# A helical minibinder on the arginine-bordered face of a MarR family protein

The surface in this case is mostly helical. Nonpolar side chains form shallow patches on it, arginines stand around them, and a polar loop crosses one side. A binder here must cover greasy ground while satisfying charged and polar neighbors. The target is a MarR family protein from Paraoerskovia marina, a family best known for bacterial transcription regulators, and the sequence shown may be one domain of it. The binder is a 65-residue helical minibinder.

Every structure here is a computed model, and designs were ranked by predicted interface quality, not by measured affinity; whether any of them binds is unknown.

Target sequence: MTPSDPVRRRLAAISSTTLTMQQLRVLAILHAHGPQRATELANRLQVSAATTSGILDRLEAGGYLERRQHELDGRARAITLTPHGRASILAVVD

Starting binder sequence: NNPKKYDKKDEEYEKEDKKLDKKLKKLIKKKAKELGWDEIIKIFKKLGAKDQVNMLEDIDEMRKQ

This is the structural model for those sequences.
Amino acid sequence: MTPSDPVRRRLAAISSTTLTMQQLRVLAILHAHGPQRATELANRLQVSAATTSGILDRLEAGGYLERRQHELDGRARAITLTPHGRASILAVVD
Amino acid sequence: NNPKKYDKKDEEYEKEDKKLDKKLKKLIKKKAKELGWDEIIKIFKKLGAKDQVNMLEDIDEMRKQ
Repeated sequence: MTPSDPVRRRLAAISSTTLTMQQLRVLAILHAHGPQRATELANRLQVSAATTSGILDRLEAGGYLERRQHELDGRARAITLTPHGRASILAVVD
Repeated sequence: NNPKKYDKKDEEYEKEDKKLDKKLKKLIKKKAKELGWDEIIKIFKKLGAKDQVNMLEDIDEMRKQ
């Protein structure tokens, strides 16, 4: 990789991953803003709650994020990156 | 490529998203040696890929931090 191509590195990472760009956007939001609730993600993505739930289910099944259900305070069902999810999004944003 | 059009069912949204994603990734692989970030965003805008434009713009903003 040449010094003139940091853009090419990021584009290669985006195009080579099995994650869709919308899935990568979810991981990027979690990376930048920390834990989120599903409603907060739905608002940021500008999609319905049902669509958001489906995206999160797929990412959770793939091991990229987790829902922390044992936190029953105001952050019940907080969505956080796993180490796998963090590694995946760092390849794109770094 | 219109998430609000398909907000009734997540399966239909994900199916359409995967379809568009494959097309756009092929385009990136073909053009990344020639085109920069801004040119790719312009092409995505012409194709109506709003969610993918938003993703690229979010990524661009994060790298500046």

In the starting model, binder helix 2 ran along the target's polar loop. Binder Tyr13 hydrogen-bonded to target Gln22, Asp17 to target Thr20, and Glu14 formed a salt bridge with target Arg58. Farther along, binder Ile28 and Trp37 covered target Leu11, and helix 4 laid Met55, Ile59 and Met62 over target Ile14, Val92, Val93 and the alanines at 28 and 32. Each design below was made from the incumbent, the best-ranked design at that point.

## 1. Lys25→Pro / Ile59→Leu

This design carried two mutations, in helices 2 and 4. It ranked far lower than the starting design, which remained the incumbent. Binder Lys25 had packed against target Ser15 and Met21, and its side chain had hydrogen-bonded to the backbone of target Thr17 and Leu19. Ile59 had rested on target Val92 and Val93. The new model gave no reliable placement, so no replacement contacts could be read. Proline often disrupts a helix and cannot replace lysine's polar reach, a likely factor, though the pair was not separated.

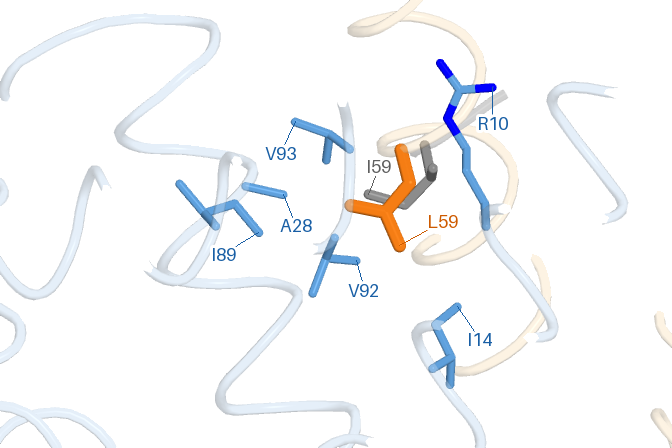
Close-up of Ile59→Leu, with the old side chain in gray, the new one in orange and target residues including Arg10, Ala28, Val92 and Val93 in blue. Here and below, any dashes link polar atoms that lie close in one sampled model; a bond that most other predictions lack is treated as absent in the text.

## 2. Glu14→Gly / Leu35→Met

Here the mutations fell in helix 2 and in the loop after it. The design ranked lower, and the incumbent stayed. Binder Glu14 had paired with target Arg58; Gly14 made no lasting contact. Position 35 stayed marginal, with Leu grazing target Leu11 and Met grazing Pro3 as well. Elsewhere, binder Tyr13 lost target Val47 and Phe44 lost Met21, while Asp21 gained Met21. The missing negative charge opposite Arg58 probably contributed.

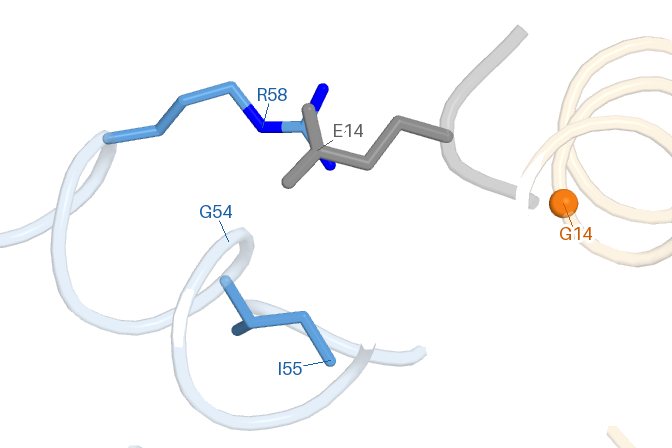
Close-up of Glu14→Gly, with target residues Gly54, Ile55 and Arg58.

## 3. Lys33→Asp / Met55→Phe

These mutations changed a loop residue and the middle of helix 4. The modelled interface deteriorated badly, and neither mutation was kept. The backbone of binder Lys33 had hydrogen-bonded to target Arg8, while Met55 had filled the space beside target Ile14, Met21 and Arg25. No trustworthy pose emerged for the variant. The earlier contacts do not show which mutation did the damage, or why.

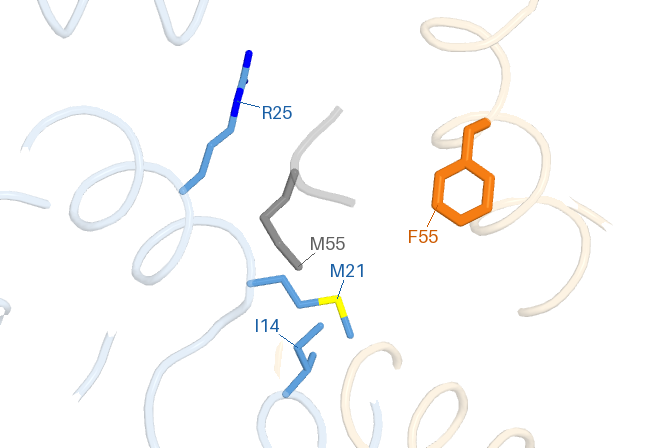
Close-up of Met55→Phe, the variant laid onto the earlier design's pose, with target residues Ile14, Met21 and Arg25.

## 4. Ile28→Thr

A single mutation in helix 2 made up this design. It was predicted to bind far worse, so Ile28 was retained. That isoleucine had packed against target Leu11 and Ser15; with threonine, the model no longer settled on a dependable arrangement. Threonine is smaller in its nonpolar part and more polar, which probably suits the neighborhood of Leu11 poorly.

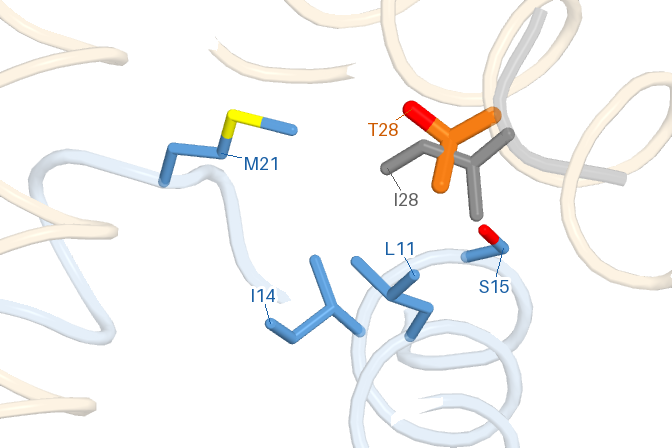
Close-up of Ile28→Thr, with target residues Leu11, Ile14, Ser15 and Met21.

## 5. Lys33→Asn / Met62→Leu

This design paired the loop position with one near the end of helix 4. It ranked higher and became the incumbent, carrying Asn33 and Leu62 forward. Binder Leu62 kept Met62's contacts with target Ala28, Ala32 and Val93 and added His31. Asn33 only brushed target Arg8, without the former backbone hydrogen bond. Binder Glu14 also packed against target Arg58, and Met55 reached target Leu24. Leucine's fuller nonpolar contact may have helped, but the two mutations came together and neither can claim the gain.

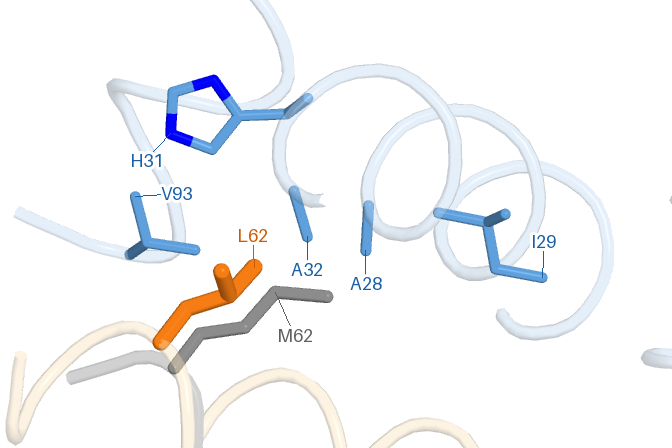
Close-up of Met62→Leu, with target residues Ala28, Ile29, His31, Ala32 and Val93.

## 6. Lys29→Leu / Leu62→Pro

One mutation lay in helix 2, the other at the newly introduced Leu62. The design ranked far lower, leaving the incumbent in place. Binder Lys29 had rested against target Ser15, and Leu62 had covered target Ala28, His31, Ala32 and Val93. Neither replacement could be placed with confidence. Proline's poor fit within helices is a plausible reason, but the share owed to Leu29 is unknown.

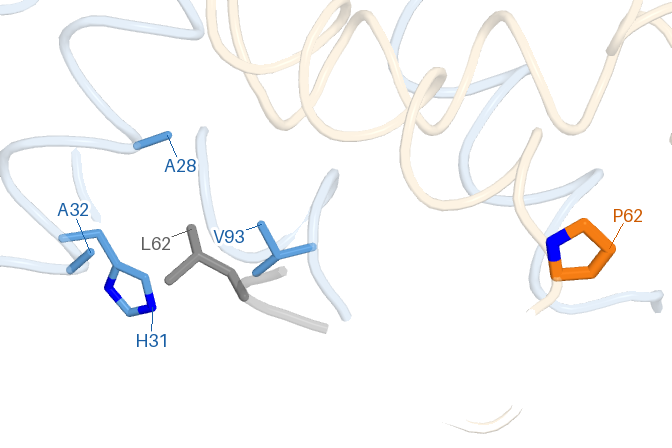
Close-up of Leu62→Pro, the variant laid onto the earlier design's pose, with target residues Ala28, His31, Ala32 and Val93.

## 7. Asp17→Tyr

This single mutation replaced a small acid in helix 2 with a large aromatic residue. The design ranked lower, and Asp17 stayed. Binder Asp17 had hydrogen-bonded to target Thr20. Tyr17 instead packed against target Gln22 and hydrogen-bonded to its backbone, while binder Asp51 lost its own contact with Gln22. The bulkier side chain may have traded one set of polar contacts for another without a net benefit.

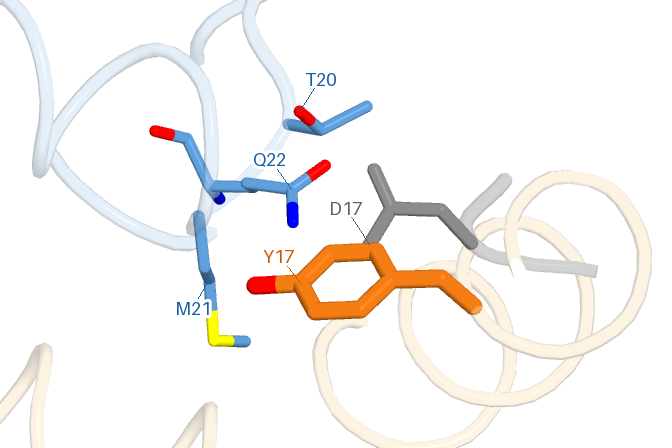
Close-up of Asp17→Tyr, with target residues Thr20, Met21 and Gln22.

## 8. Asp17→Asn / Asp51→Pro

Two acidic residues facing the target's polar loop were changed together. The modelled interface deteriorated severely, and both aspartates were retained. Binder Asp17 had held target Thr20 by a hydrogen bond, and Asp51 had packed against target Gln22. The variant had no reliable pose. Proline lacks aspartate's polar side chain and may have suited Gln22 less well, but the asparagine was never tested apart from it.

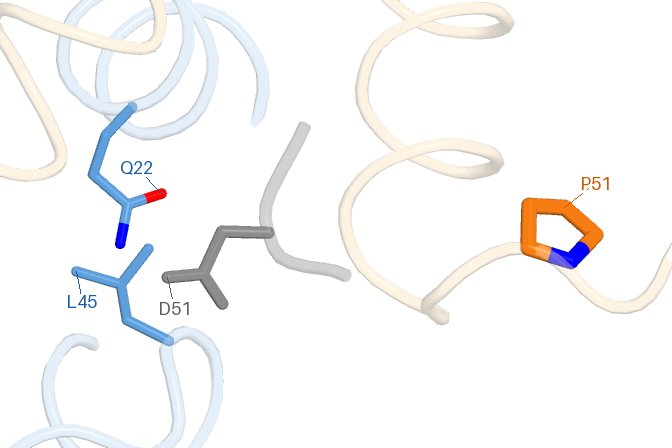
Close-up of Asp51→Pro, the variant laid onto the earlier design's pose, with target residues Gln22 and Leu45.

## 9. Asp21→Val / Ile28→Phe

Both mutations lay in helix 2. This design was predicted to bind far worse, and the incumbent was unchanged. The side chain of binder Asp21 had hydrogen-bonded to the backbone of target Met21 and packed against Thr20; Ile28 had covered target Leu11 and Ser15. With valine and phenylalanine, the placement became uncertain. Valine's side chain cannot form Asp21's hydrogen bond, a probable cost, although the larger Phe28 may also have mattered.

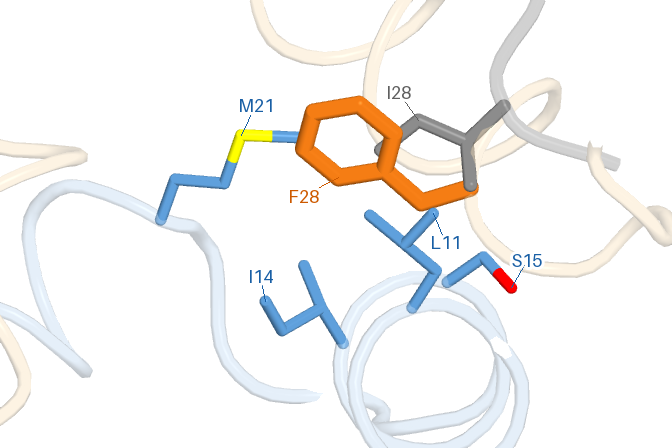
Close-up of Ile28→Phe, the variant laid onto the earlier design's pose, with target residues Leu11, Ile14, Ser15 and Met21.

## 10. Asp10→Pro

The mutation sat near the beginning of helix 2. The design ranked higher and replaced the incumbent, so Pro10 was carried forward with Asn33 and Leu62. Binder Asp10 had touched target Ala50; Pro10 packed against both Ala50 and Thr51. Binder Asp17 gained packing against target Thr20 and Gln22, and Asp51 gained a hydrogen bond to Gln22. In exchange, binder Ala32 lost target Leu11 and Met55 lost Leu24. A compact nonpolar residue probably suits Ala50 better than a charged one.

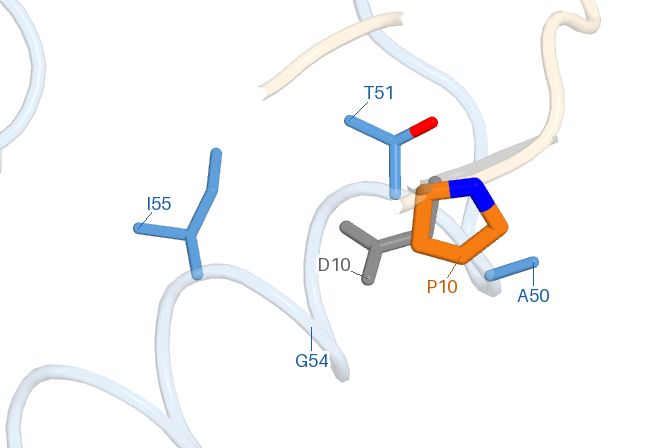
Close-up of Asp10→Pro, with target residues Ala50, Thr51, Gly54 and Ile55.

## 11. Glu14→Arg / Asp21→Gly

Two acids in helix 2 were replaced, one by a base and one by a residue with no side chain beyond hydrogen. The design ranked far lower; the incumbent stood. Binder Glu14 had both packed against target Arg58 and formed a salt bridge with it, and Asp21 had bonded to the backbone of target Met21. No firm pose replaced these contacts. Arginine facing Arg58 would set like charges together, a likely penalty, though losing Asp21 may have added to it.

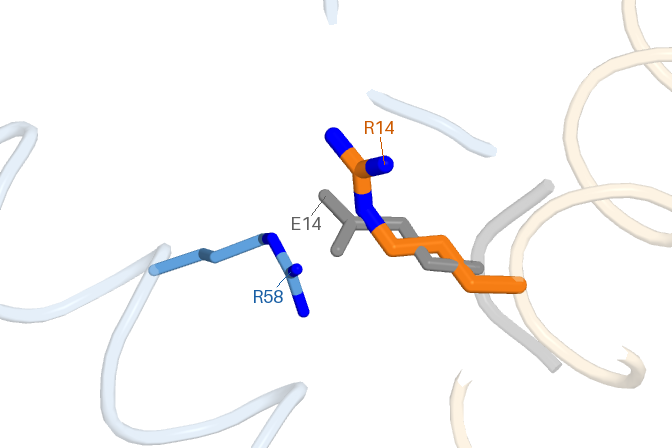
Close-up of Glu14→Arg, with target residue Arg58.

## 12. Asn33→Ser / Met55→Phe

This design combined a small polar exchange in the loop with an aromatic residue in helix 4. It was predicted to bind far worse, and Asn33 and Met55 were kept. Binder Asn33 had only skimmed target Thr2, Pro3 and Arg8, whereas Met55 had packed firmly against Ile14, Met21 and Arg25. The model could not place the variant convincingly, and the contacts do not separate the two effects.

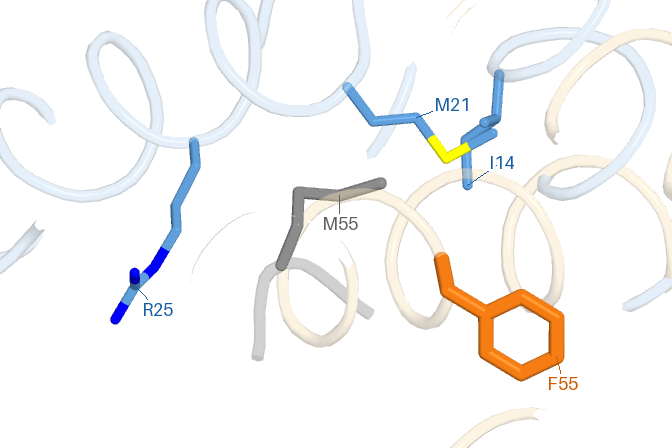
Close-up of Met55→Phe beside Asn33→Ser, the variant laid onto the earlier design's pose, with target residues Ile14, Met21 and Arg25.

## 13. Met55→Phe

Here the helix 4 mutation stood alone. The design ranked far lower, and the incumbent kept Met55. The change therefore carried a large predicted cost by itself in this background. Methionine had packed against target Ile14, Met21 and Arg25, and no dependable contacts could be assigned to phenylalanine. Both side chains are large and nonpolar, so the listed contacts leave the result unexplained.

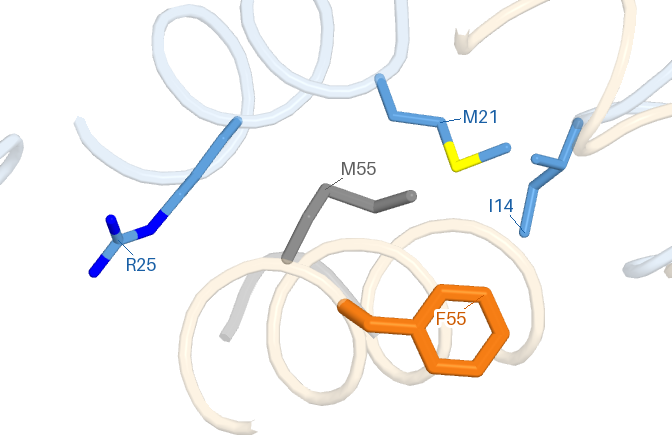
Close-up of Met55→Phe as a single mutation, the variant laid onto the earlier design's pose, with target residues Ile14, Met21 and Arg25.

## 14. Glu14→Asp / Ile28→Trp

One mutation shortened an acid; the other greatly enlarged a nonpolar residue. The modelled interface became far poorer, and neither was carried forward. Binder Glu14 had engaged target Arg58, and Ile28 had sat against target Leu11 and Ser15. The variant's pose was unreliable. Tryptophan may be too bulky for the space that isoleucine occupied, but the shorter Asp14 could also have weakened the predicted pairing with Arg58.

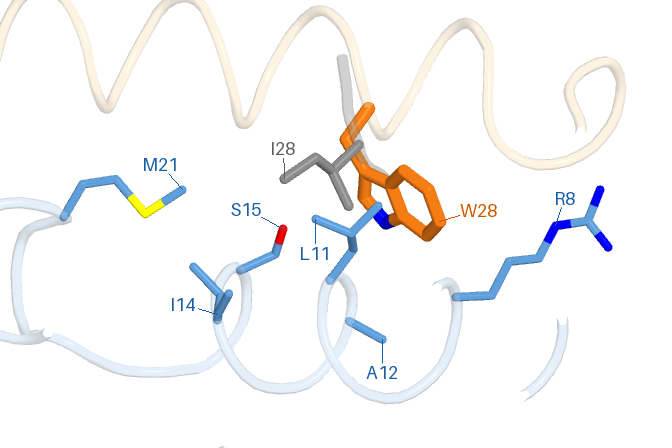
Close-up of Ile28→Trp, with target residues including Arg8, Leu11, Ile14, Ser15 and Met21.

## 15. Lys25→Gln / Glu34→Asp

These were conservative-looking mutations in helix 2 and the following loop. The design ranked far lower, and the incumbent remained. Binder Lys25 had hydrogen-bonded through its side chain to the backbone of target Thr17 and Leu19 while packing against Ser15 and Met21. Glu34 had made only slight contact with target Met1 and Pro3. No settled pose followed. Glutamine is shorter than lysine and uncharged, so it may not have replaced that reach, though the pair leaves some doubt.

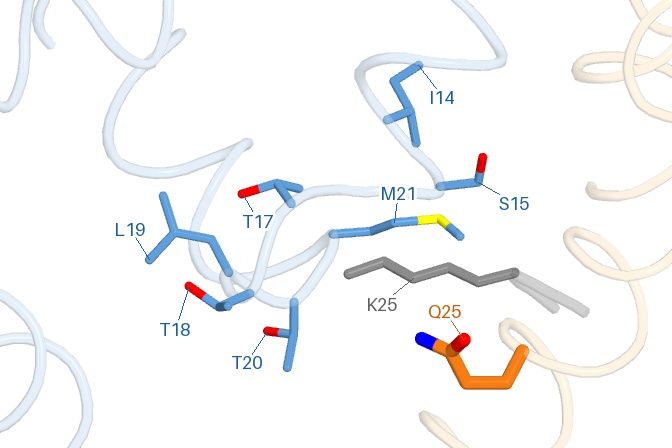
Close-up of Lys25→Gln, the variant laid onto the earlier design's pose, with target residues including Ser15, Thr17, Leu19 and Met21.

## 16. Lys4→Leu / Met55→Phe

This design joined a helix 1 mutation to the aromatic change in helix 4. It ranked higher and became the incumbent, so Leu4 and Phe55 joined Pro10, Asn33 and Leu62. Binder Phe55 packed against target Ile14, Met21 and Arg25, as methionine had, and also against Leu24. Neither Lys4 nor Leu4 held a lasting contact with the target, yet nearby binder Tyr6 gained target Gln46 and Val47. Some contacts were lost: binder Lys25 with Met21, Asn54 with Arg25, and Ile59 with Arg10. Phe55 had fared badly without Leu4, which suggests that the two depend on each other, but the contacts do not reveal how.

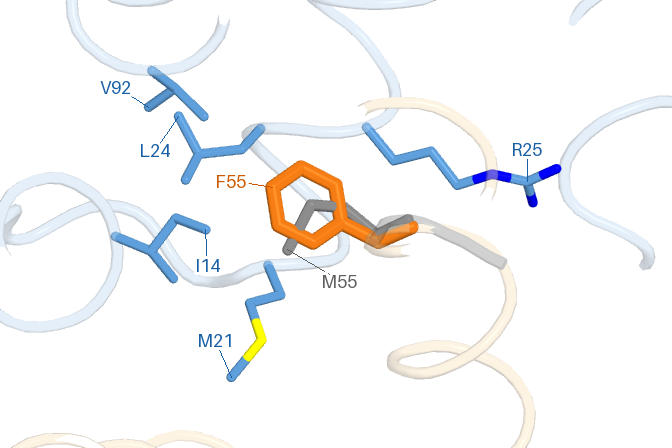
Close-up of Met55→Phe beside Lys4→Leu, with target residues Ile14, Met21, Leu24, Arg25 and Val92.

## 17. Asn33→Leu / Phe55→Met

The loop residue was made nonpolar, and position 55 was returned to methionine. The design ranked lower, so Asn33 and Phe55 stayed. Binder Leu33 regained a backbone hydrogen bond to target Arg8. Met55 still met target Ile14, Met21 and Arg25 but gave up Leu24; binder Tyr6 lost Gln46, and binder Leu24 lost target Met21. Binder Asn54 recovered Arg25. Less nonpolar coverage at position 55 may explain part of the decline, but Leu33 was not tested alone.

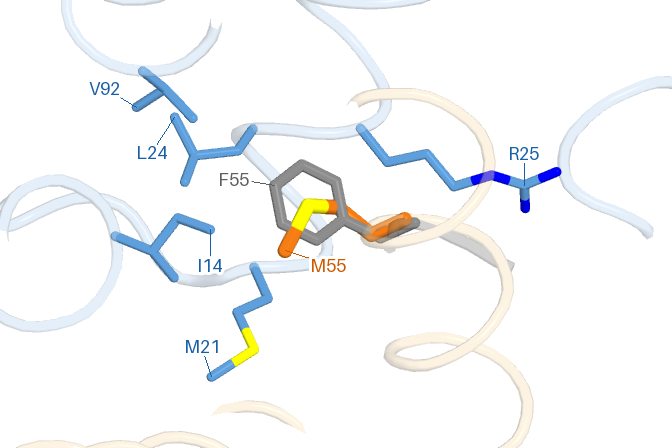
Close-up of Phe55→Met, with target residues Ile14, Met21, Leu24, Arg25 and Val92.

## 18. Tyr13→Asp / Arg63→Gln

An aromatic residue in helix 2 and a base near the end of helix 4 were changed together. The design was predicted to bind far worse, and the incumbent was retained. Binder Tyr13 had hydrogen-bonded to target Gln22 and packed against Val47, Thr51 and Ile55. Arg63 had packed against target Arg10 despite their like charges. The binder moved to a different pose in which neither new residue held the target, and Tyr6 lost Gln46 and Val47. Aspartate cannot supply tyrosine's aromatic surface, a probable loss, though Gln63's share is unclear.

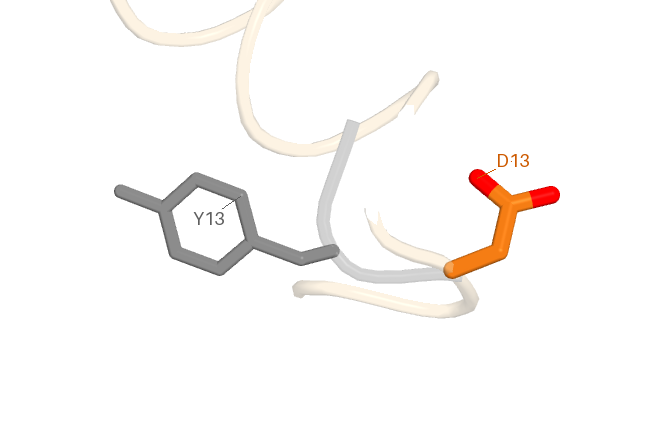
Close-up of Tyr13→Asp, with the old binder laid onto the new pose; no target residue is close enough to be drawn.

## The final design

The overall best was the design with Lys4→Leu / Asp10→Pro / Lys33→Asn / Met55→Phe / Met62→Leu. It ranked far higher than the starting design, with a confidently modelled interface.

Final binder sequence: NNPLKYDKKPEEYEKEDKKLDKKLKKLIKKKANELGWDEIIKIFKKLGAKDQVNFLEDIDELRKQ

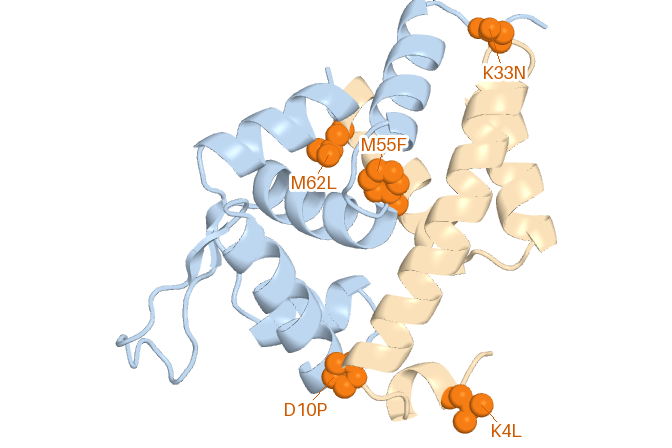
The whole final complex, with the target in pale blue, the binder in pale orange and the side chains that differ from the start as orange spheres.

## What this target wants from a binder

The predictions favor a nonpolar center with a carefully matched polar edge. At binder position 28, facing target Leu11 and Ser15, they favor isoleucine: threonine alone fared far worse, as did designs pairing phenylalanine or tryptophan with another mutation. Trp37, never varied, covers target Val7, Leu11 and Ile14 in the final model. At position 62, leucine suits the patch of Ala28, His31, Ala32 and Val93, though it arrived with Asn33; proline there appeared only in a far poorer pair.

Position 55 needs a large nonpolar side chain, but its identity depends on context. Phenylalanine is favored alongside Leu4 and disfavored without it. Such a residue merits another test when its surroundings change.

Along the polar edge, the predictions favor glutamate at 14 opposite target Arg58, aspartate at 17 near Thr20, aspartate at 21 for the backbone of Met21, and lysine at 25 for the backbones of Thr17 and Leu19. Only position 17 was tested alone, with tyrosine, so the evidence at the others is shared with partner mutations. Tyr13 seems valuable for joining a hydrogen bond to Gln22 with nonpolar contact, with the same caution.

Proline is favored at position 10, near the start of helix 2, beside Ala50 and Thr51. At 25, 51 and 62 it appeared only in pairs that ranked far lower. The predictions therefore advise against proline deeper in the contacting helices, against removing or reversing the acid opposite Arg58, and against assuming that a larger nonpolar side chain will always fit better.